# An antibody Fv against a viral-metagenome S-adenosylmethionine decarboxylase

The binder covers a largely helical surface of S-adenosylmethionine decarboxylase from a viral metagenome, where aromatic and aliphatic side chains lie among acidic residues and short polar loops. All structures and binding outcomes here are computer predictions, not measurements.

Target: MSVGKHIILDLYDVNNEILQSINTSTLYIFNDFIDHILKTANIHLLSKNIHFFDFNHENKKIDGAFTALYLLSESHLSIHTWPEKRYIAIDIFTCGNCNVEYIAQRFIDYFEPKNKKLTLLERGKYPK

Starting Fv: VH: DVQLQESGPSLVKPSQTLSLTCSVTGDSVTSNVWSWIRKFPGNRLEYMGYVNFDGGTEYNPSLKSRISITRDTSKNQYYLDLNSVTTEDTATYYCANQPFSYWGQGTLVTVSA VL: DIVLTQSPATLSVTPGNSVSLSCRASQSVYIAVHWYQQKSHESPRLLIKAADMRASGIPSRFSGSGSGTDFTLSINSVETEDFGMYFCQQVLRPPPTFGGGTKLEIK

The two are predicted to dock like this:
């Protein structure tokens, strides 16, 4: 019997105009997106932590580079971005009754990737 | 309660600089992203730009060569300077936070010779 | 810049009736649309954010819907205090842009 579902979602060749529009000054737009998809999926957000990287190793300003963790009542959502690679890594772990596929599709719609890889795992199933 | 109040001249001559002040009470000017929006005759609204938590700015490209938004943390105020105005800059100017939940009352600025 | 086209320009309604206001974007803005009310001699008031999320303190007779390019603000059972201008705004694609507005007036 599984406890939950886990999607590992890799987004490739994302729309960098959208990704690089996410920064400390415009974060409210992305926060509204997250709040909207969680509310629609009937998932309760407990807390979040978002860290922006202002400069790369060459000391050049970079927008849209961040790491985020969202603590959910049933598990978590994590996001890591590499605007220089046009790549986003997303983990979505929720209860087995929650529509994780809906959440994954909303990120695909938002970031407009040309290619993606989605892996769905069951969690908490007793090994045989 | 957060309150915003615009102040400045109501009449500016063409080619001069339009300078406005937004006074913020109930919040620190360093605790939010603060913007300027204007409304032209005929009900057209235009987003002008913002100043961020650390003093960083971003401007509407249509205004980038003429606009400056600054702040004074000791007075808890932020400012709009719009250079080289024409009669087409006649509008009601609003200060607002982002995500636009608090607005000032607006101040009409007329650009006329 | 993203162009937002609001229709109709003017909408006459008898208090108690329901109305729907349209906002169409020139390209997809996903759900990143806000709605504002502006009464005569007042500043804009945020009604709806993210297409369908009511702002704090906004009555439940106001609701929003849509995604992509087509958005709707609905007012169920219009009250006399609701007359004024209504604007949509997109915030996804810089710079943020506003629609031309819909005037809601008493019939």
């Amino acid at each position: 019997m599984s406890v939950g579902k886990h999607i590992i979602l890799d987004l490739y060749d994302v729309n960098n105009e959208i990704l690089q529009s996410i920064n400390t000054s415009t974060l409210y737009i992305f926060n509204d997106f997250i709040d909207h998809i969680l509310k629609t999926a009937n998932i309760h957000l407990l807390s979040k932590n978002i860290h922006f990287f202002d400069f790369n190793h060459e000391n050049k300003k970079i927008d849209g580079a961040f790491t985020a963790l969202y603590l959910l009542s049933e598990s978590h959502l994590s996001i890591h971005t590499w605007p220089e690679k046009r790549y986003i890594a997303i983990d979505i772990f929720t209860c087995g009754n929650c529509n994780v596929e809906y959440i994954a599709q909303r990120f695909i719609d938002y970031f407009e990737p040309k290619n993606k890889k989605l892996t769905l795992l069951e969690r908490g199933k007793y090994p045989k | 309660d957060v309150q915003l109040q615009e102040s400045g001249p109501s009449l500016v001559k063409p080619s001069q600089t339009l300078s406005l002040t937004c006074s913020v009470t109930g919040d620190s000017v360093t605790s939010n992203v603060w913007s300027w929006i204007r409304k032209f005759p005929g009900n057209r609204l235009e987003y002008m730009g913002y100043v961020n938590f650390d003093g960083g700015t971003e401007y509407n490209p249509s205004l980038k060569s003429r606009i400056s938004i600054t702040r004074d943390t000791s007075k808890n105020q932020y400012y709009l300077d719009l250079n080289s105005v024409t009669t087409e800059d006649t509008a009601t100017y609003y200060c607002a936070n982002q995500p636009f939940s608090y607005w000032g009352q607006g101040t009409l600025v007329t650009v006329s010779a | 810049d993203i162009v937002l086209t609001q229709s109709p320009a003017t909408l006459s309604v008898t208090p108690g009736n329901s109305v729907s206001l349209s906002c169409r974007a020139s390209q997809s803005v996903y759900i990143a649309v806000h709605w504002y009310q502006q009464k005569s001699h007042e500043s804009p008031r945020l009604l709806i954010k993210a297409a369908d999320m009511r702002a704090s303190g906004i009555p439940s007779r106001f609701s929003g819907s849509g995604s992509g390019t087509d958005f709707t603000l609905s007012i169920n059972s219009v009250e006399t205090e609701d007359f004024g201008m209504y604007f949509c705004q997109q915030v996804l694609r810089p710079p943020p842009t506003f629609g031309g507005g819909t005037k809601l007036e008493i019939k």

Numbering is sequential along each chain and follows no antibody scheme. Each trial alters the running best, initially the starting Fv.

## The light-chain loops

Trial 1 makes light-chain p.Val91Leu in CDR-L3, where valine rests against target Ile29. Relative to the starting design, the change raises predicted affinity. Leucine keeps Ile29 and also reaches target Tyr28, so its extra length probably buries more nonpolar surface. This variant becomes the running best.

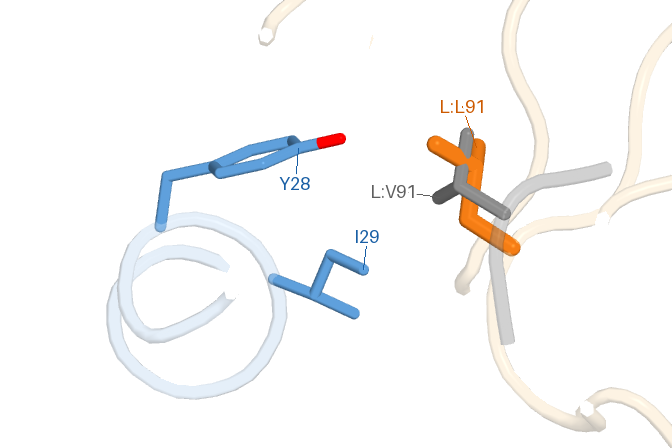
Light-chain p.Val91Leu beside target Tyr28 and Ile29, with the old side chain gray, the new one orange and target residues blue. Throughout, dashed lines are the polar contacts of just the one model drawn; some don't hold up in repeat predictions, and the text doesn't count them.

Trial 2 combines light-chain p.Ser28Arg/p.His34Met in CDR-L1. The serine grazes target Glu112, and the histidine grazes target Tyr28. Modelled binding drops sharply, and the pair is discarded. No reliable pose emerges, and such slight original contacts do not explain the loss or show which change causes it.

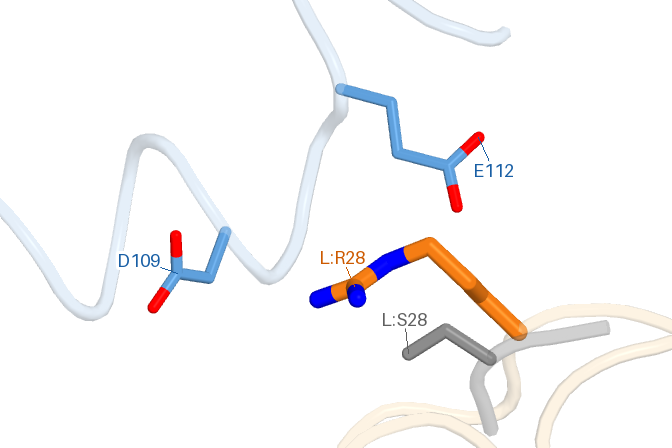
Light-chain p.Ser28Arg with target Asp109 and Glu112.

Trial 3 tests light-chain p.Tyr30Phe. This CDR-L1 tyrosine lies against target Phe33, Asp109 and Tyr110 and hydrogen-bonds to Arg106. The predicted binding is about unchanged, so the running best stays. Phenylalanine packs against all four residues, and heavy-chain Phe53 gains contact with target Thr24. The ring appears to matter more than its hydroxyl.

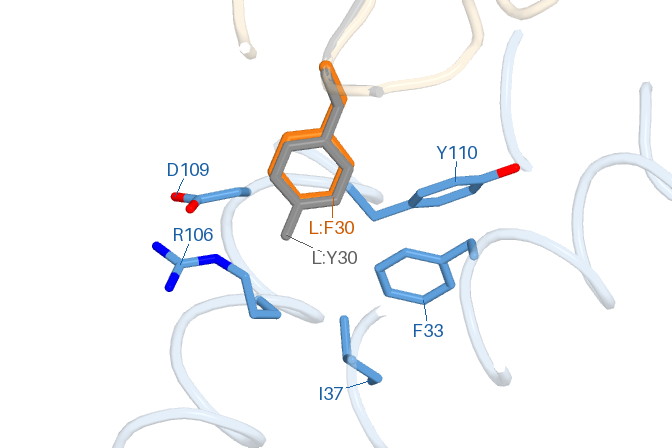
Light-chain p.Tyr30Phe among target Phe33, Ile37, Arg106, Asp109 and Tyr110.

Trial 4 introduces light-chain p.Leu92Gly/p.Pro94Phe in CDR-L3. The leucine contacts target Ile18 and Tyr110, and the proline meets Ser21. Computed binding is judged far worse, and neither change is kept. The complex cannot be placed with confidence. Glycine removes a hydrophobic side chain while phenylalanine replaces a loop-stiffening residue with a bulky one, and either could be responsible.

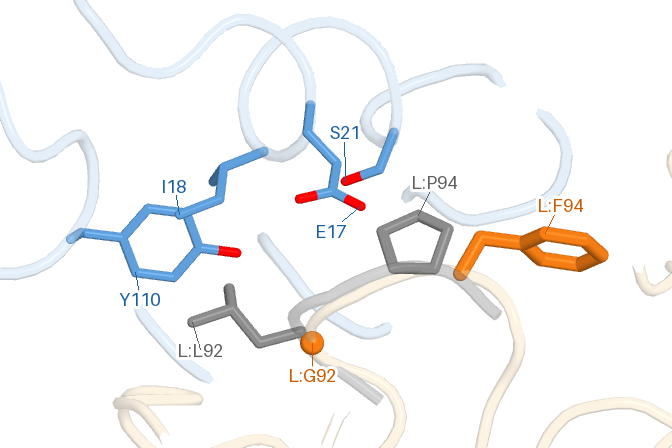
Light-chain p.Leu92Gly/p.Pro94Phe laid onto the earlier pose, with target Glu17, Ile18, Ser21 and Tyr110.

Trial 5 pairs light-chain p.Asp52His/p.Arg93Asn. The CDR-L2 aspartate hydrogen-bonds to target His36, and the CDR-L3 arginine forms a salt bridge with Glu112. With these changes, the binder is expected to bind much less tightly, and both are dropped. Its pose is uncertain. Two charged partners disappear together, a plausible cost that cannot be divided between them.

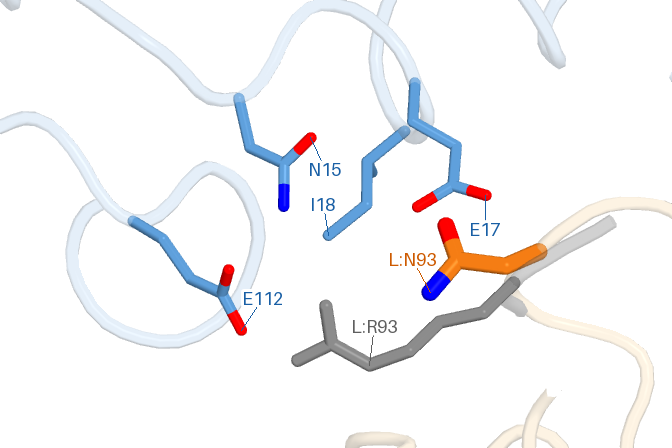
Light-chain p.Arg93Asn laid onto the earlier pose, with target Asn15, Glu17, Ile18 and Glu112.

Trial 6 makes light-chain p.Arg93Lys alone, again replacing the partner of target Glu112. In the model, this variant engages the target far less strongly than the running best and is set aside. No dependable pose is found. Lysine retains the positive charge, so charge alone does not secure binding in this background, and the contacts offer no further explanation.

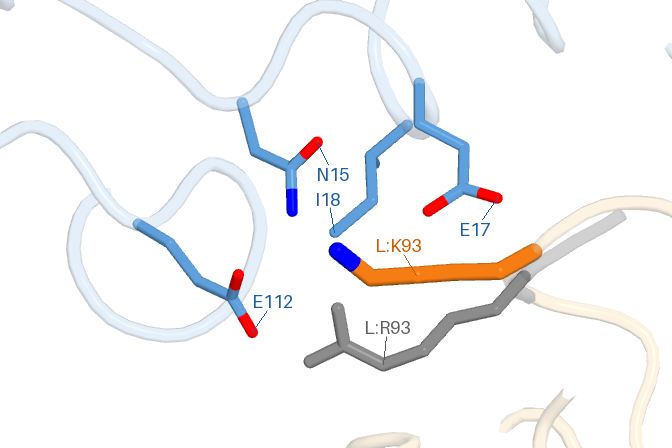
Light-chain p.Arg93Lys laid onto the earlier pose, with target Asn15, Glu17, Ile18 and Glu112.

## Around target Ser25, Tyr28 and Asp32

Trial 7 makes light-chain p.Lys49Ser/p.Ala50Ser. In the running best, the framework lysine only brushes target Asp32, and the CDR-L2 alanine brushes Asp32 and His36. The pair greatly lowers predicted affinity and is not retained. The binding geometry is unresolved. Losing a positive charge near Asp32 may contribute, although the two changes cannot be separated.

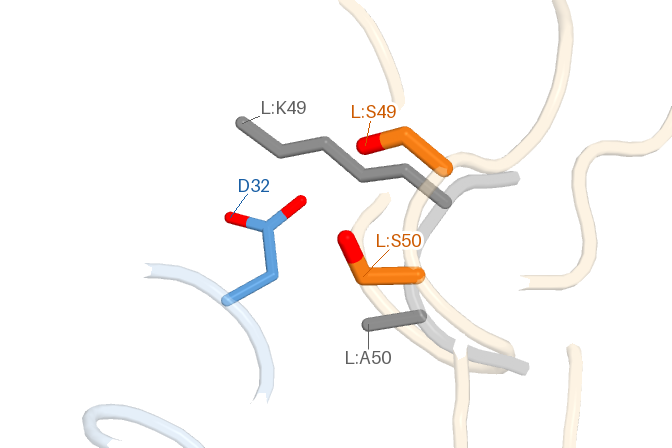
Light-chain p.Lys49Ser/p.Ala50Ser laid onto the earlier pose, with target Asp32.

Trial 8 tries heavy-chain p.Pro99Ser in CDR-H3, where proline sits against target Tyr28. Binding falls steeply according to the model, so proline stays. Serine yields no trustworthy pose. Proline probably offers both a nonpolar face for the aromatic ring and a constraint on this short loop, neither of which serine supplies.

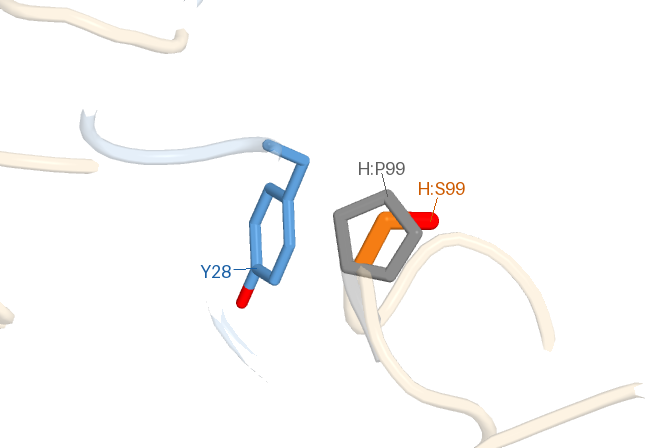
Heavy-chain p.Pro99Ser with target Tyr28.

Trial 9 joins heavy-chain p.Val33Pro with light-chain p.Ala50Ser. The CDR-H1 valine contacts target Ser25, while the alanine lightly touches Asp32 and His36. The prediction is for much weaker binding, and the running best stands. Proline still meets Ser25, and serine still grazes Asp32 but no longer His36. These small differences do not account for the loss, though proline might strain the backbone.

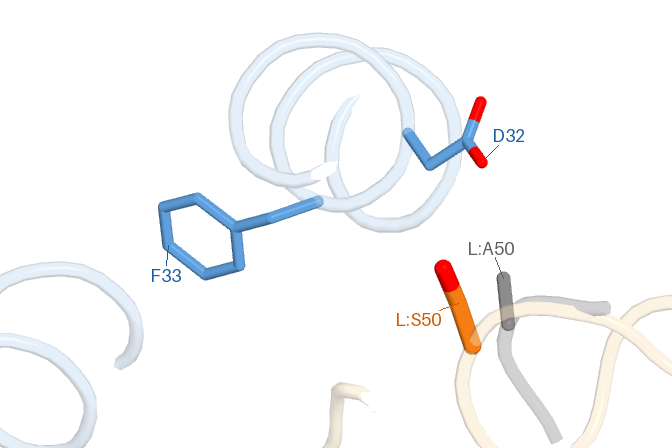
Light-chain p.Ala50Ser with target Asp32 and Phe33.

Trial 10 tests light-chain p.Ala50Lys, at the same alanine bordering target Asp32 and His36. Its computed binding is rated far worse, and alanine remains. The binder adopts a different pose, in which lysine forms a salt bridge with target Asp63. The long side chain may not fit the original interface, and a new ion pair evidently need not mean a better design.

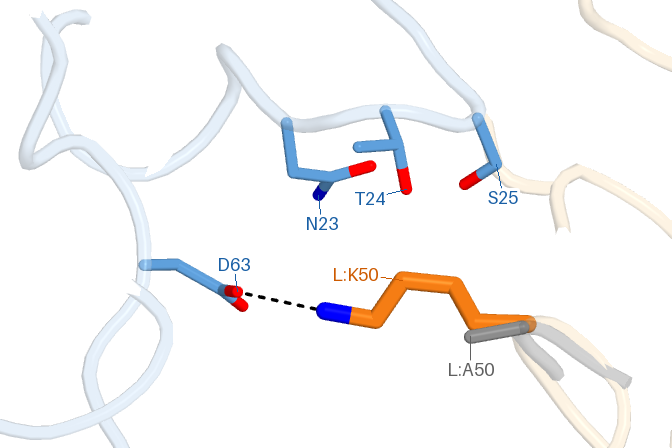
Light-chain p.Ala50Lys with the old binder laid onto the new pose, showing target Asn23, Thr24, Ser25 and Asp63.

Trial 11 makes heavy-chain p.Gln98Tyr, replacing a CDR-H3 glutamine that leans on target Tyr28. The binder is now expected to hold the target much less tightly, so the change is dropped. The model settles on no convincing pose. A rigid aromatic ring may be too bulky where flexible glutamine fits.

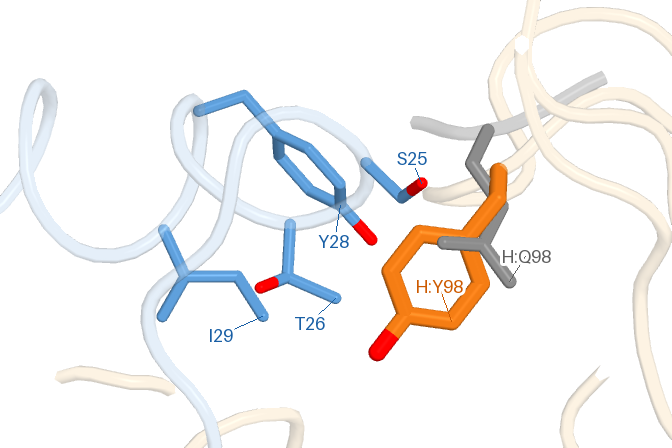
Heavy-chain p.Gln98Tyr laid onto the earlier pose, with target Ser25, Thr26, Tyr28 and Ile29.

## The Tyr110 patch and the interface rim

Trial 12 combines light-chain p.Tyr30Phe/p.Ala32Ile in CDR-L1. The tyrosine contacts target Phe33, Arg106, Asp109 and Tyr110, while the alanine scarcely reaches Ile29. The variant is predicted to engage the target more strongly and becomes the running best. Phenylalanine keeps all four neighbors, and isoleucine packs against Tyr110. Light-chain Lys49 and Ala50 also settle against target Asp32 and His36, respectively. Because p.Tyr30Phe alone is neutral in trial 3, the gain probably comes from isoleucine filling nonpolar space, at least alongside phenylalanine.

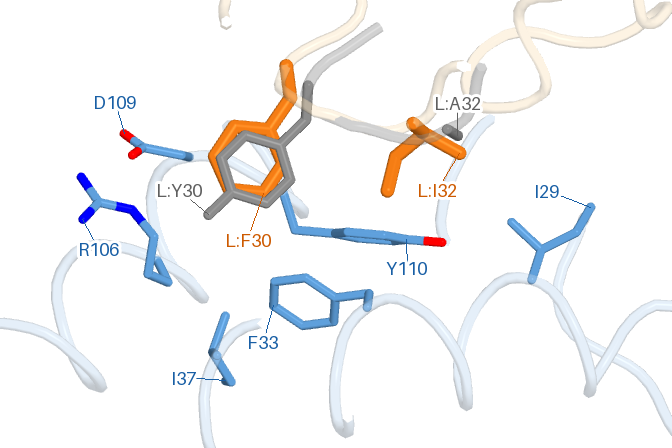
Light-chain p.Tyr30Phe/p.Ala32Ile among target Ile29, Phe33, Ile37, Arg106, Asp109 and Tyr110.

Trial 13 makes light-chain p.Leu92Val, shortening the side chain that contacts target Ile18 and Tyr110. The change markedly lowers predicted affinity, and leucine is retained. Valine touches the same two residues, and light-chain Ile32 gains target Phe33, so the contacts alone do not explain the result. The shorter, beta-branched side chain may fill the space less well.

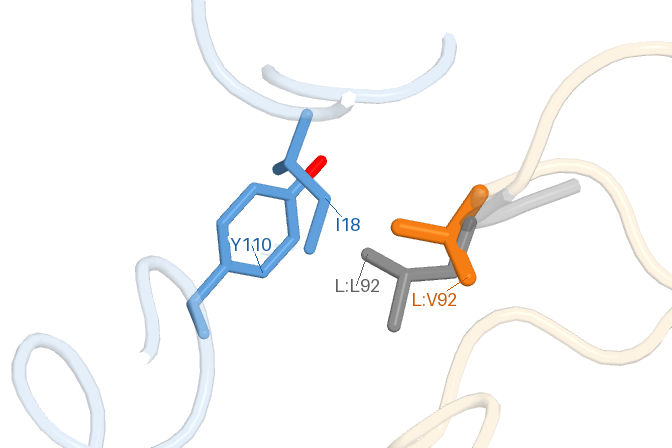
Light-chain p.Leu92Val with target Ile18 and Tyr110.

Trial 14 pairs heavy-chain p.Phe53Ser with light-chain p.Arg93Lys. The CDR-H2 phenylalanine skims target Thr24 and Ser25, and the arginine forms its salt bridge with Glu112. Modelled binding rises, and both changes are carried forward. Serine makes no steady target contact, while lysine keeps the salt bridge and adds packing against target Glu17 and Ile18. Light-chain Ala50 no longer packs against target His36. Given trial 6, the effect of lysine seems to depend on the serine or on the CDR-L1 changes, and neither new change can take sole credit.

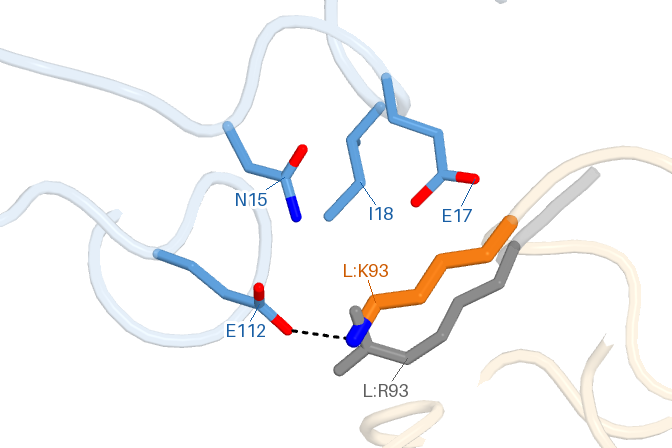
Light-chain p.Arg93Lys with target Asn15, Glu17, Ile18 and Glu112.

Trial 15 combines heavy-chain p.Tyr50Leu with light-chain p.Phe30Gln. The CDR-H2 tyrosine rests on target Ser25, and the phenylalanine on Phe33, Arg106, Asp109 and Tyr110. Predicted binding is much weakened, and the pair is discarded. Leucine keeps Ser25. Glutamine retains Asp109 and Tyr110 and hydrogen-bonds to the Asp109 backbone, but loses Phe33 and Arg106. Heavy-chain Glu58 gains a hydrogen bond to target Asn23. The new bonds apparently cannot make up for lost aromatic packing, though neither change is isolated.

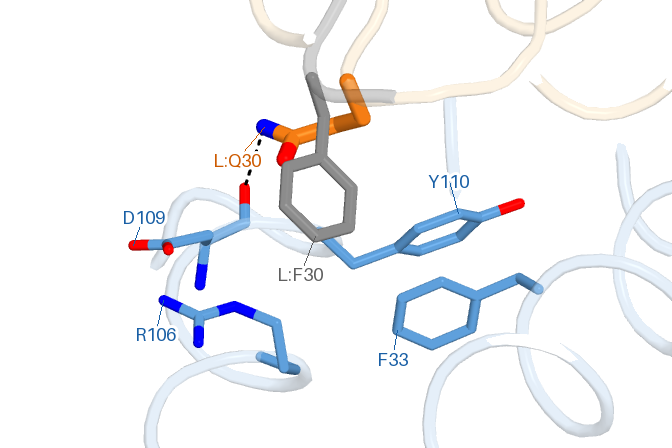
Light-chain p.Phe30Gln with target Phe33, Arg106, Asp109 and Tyr110.

## The interface as a whole

The best design comes from trial 14 and carries light-chain p.Tyr30Phe/p.Ala32Ile/p.Val91Leu/p.Arg93Lys and heavy-chain p.Phe53Ser. It is predicted to bind far better than the starting Fv, with a confidently modelled interface.

Final Fv: VH: DVQLQESGPSLVKPSQTLSLTCSVTGDSVTSNVWSWIRKFPGNRLEYMGYVNSDGGTEYNPSLKSRISITRDTSKNQYYLDLNSVTTEDTATYYCANQPFSYWGQGTLVTVSA VL: DIVLTQSPATLSVTPGNSVSLSCRASQSVFIIVHWYQQKSHESPRLLIKAADMRASGIPSRFSGSGSGTDFTLSINSVETEDFGMYFCQQLLKPPPTFGGGTKLEIK

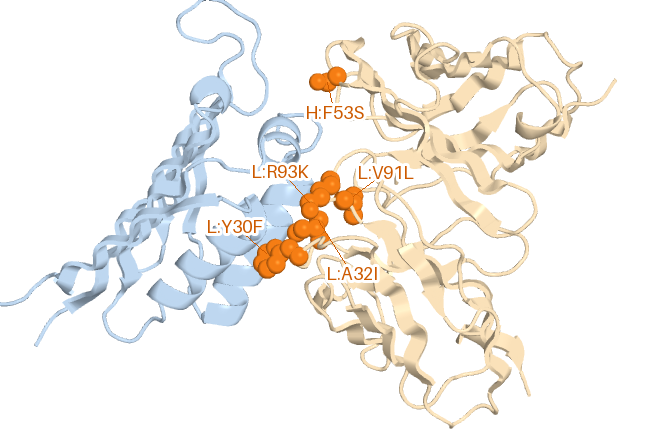
The final complex, with the target pale blue, the binder pale orange and side chains that differ from the start as orange spheres.

The predictions favor closely fitted nonpolar side chains on the target's helices. In the light chain, these are an aromatic ring at position 30 against target Phe33 and Tyr110, Ile32 against Tyr110, Leu91 across Tyr28 and Ile29, and Leu92 on Ile18 and Tyr110. Heavy-chain Gln98 and Pro99 complete the packing on target Tyr28.

Around this core, the favored design pairs light-chain Lys49 with target Asp32, light-chain Asp52 with target His36, and a basic residue at light-chain position 93 with target Glu112. The choice between arginine and lysine there depends on the background. Heavy-chain Val33, Tyr50 and Asn52 cover target Ser25, while heavy-chain position 53 needs no steady contact.

The predictions argue against shortening light-chain Leu92, placing lysine at light-chain position 50, enlarging heavy-chain Gln98 to tyrosine, or replacing heavy-chain Pro99 with serine. Less certainly, since the evidence comes from paired changes, they also disfavor removing the charged partners at the rim or trading aromatic packing for hydrogen bonds.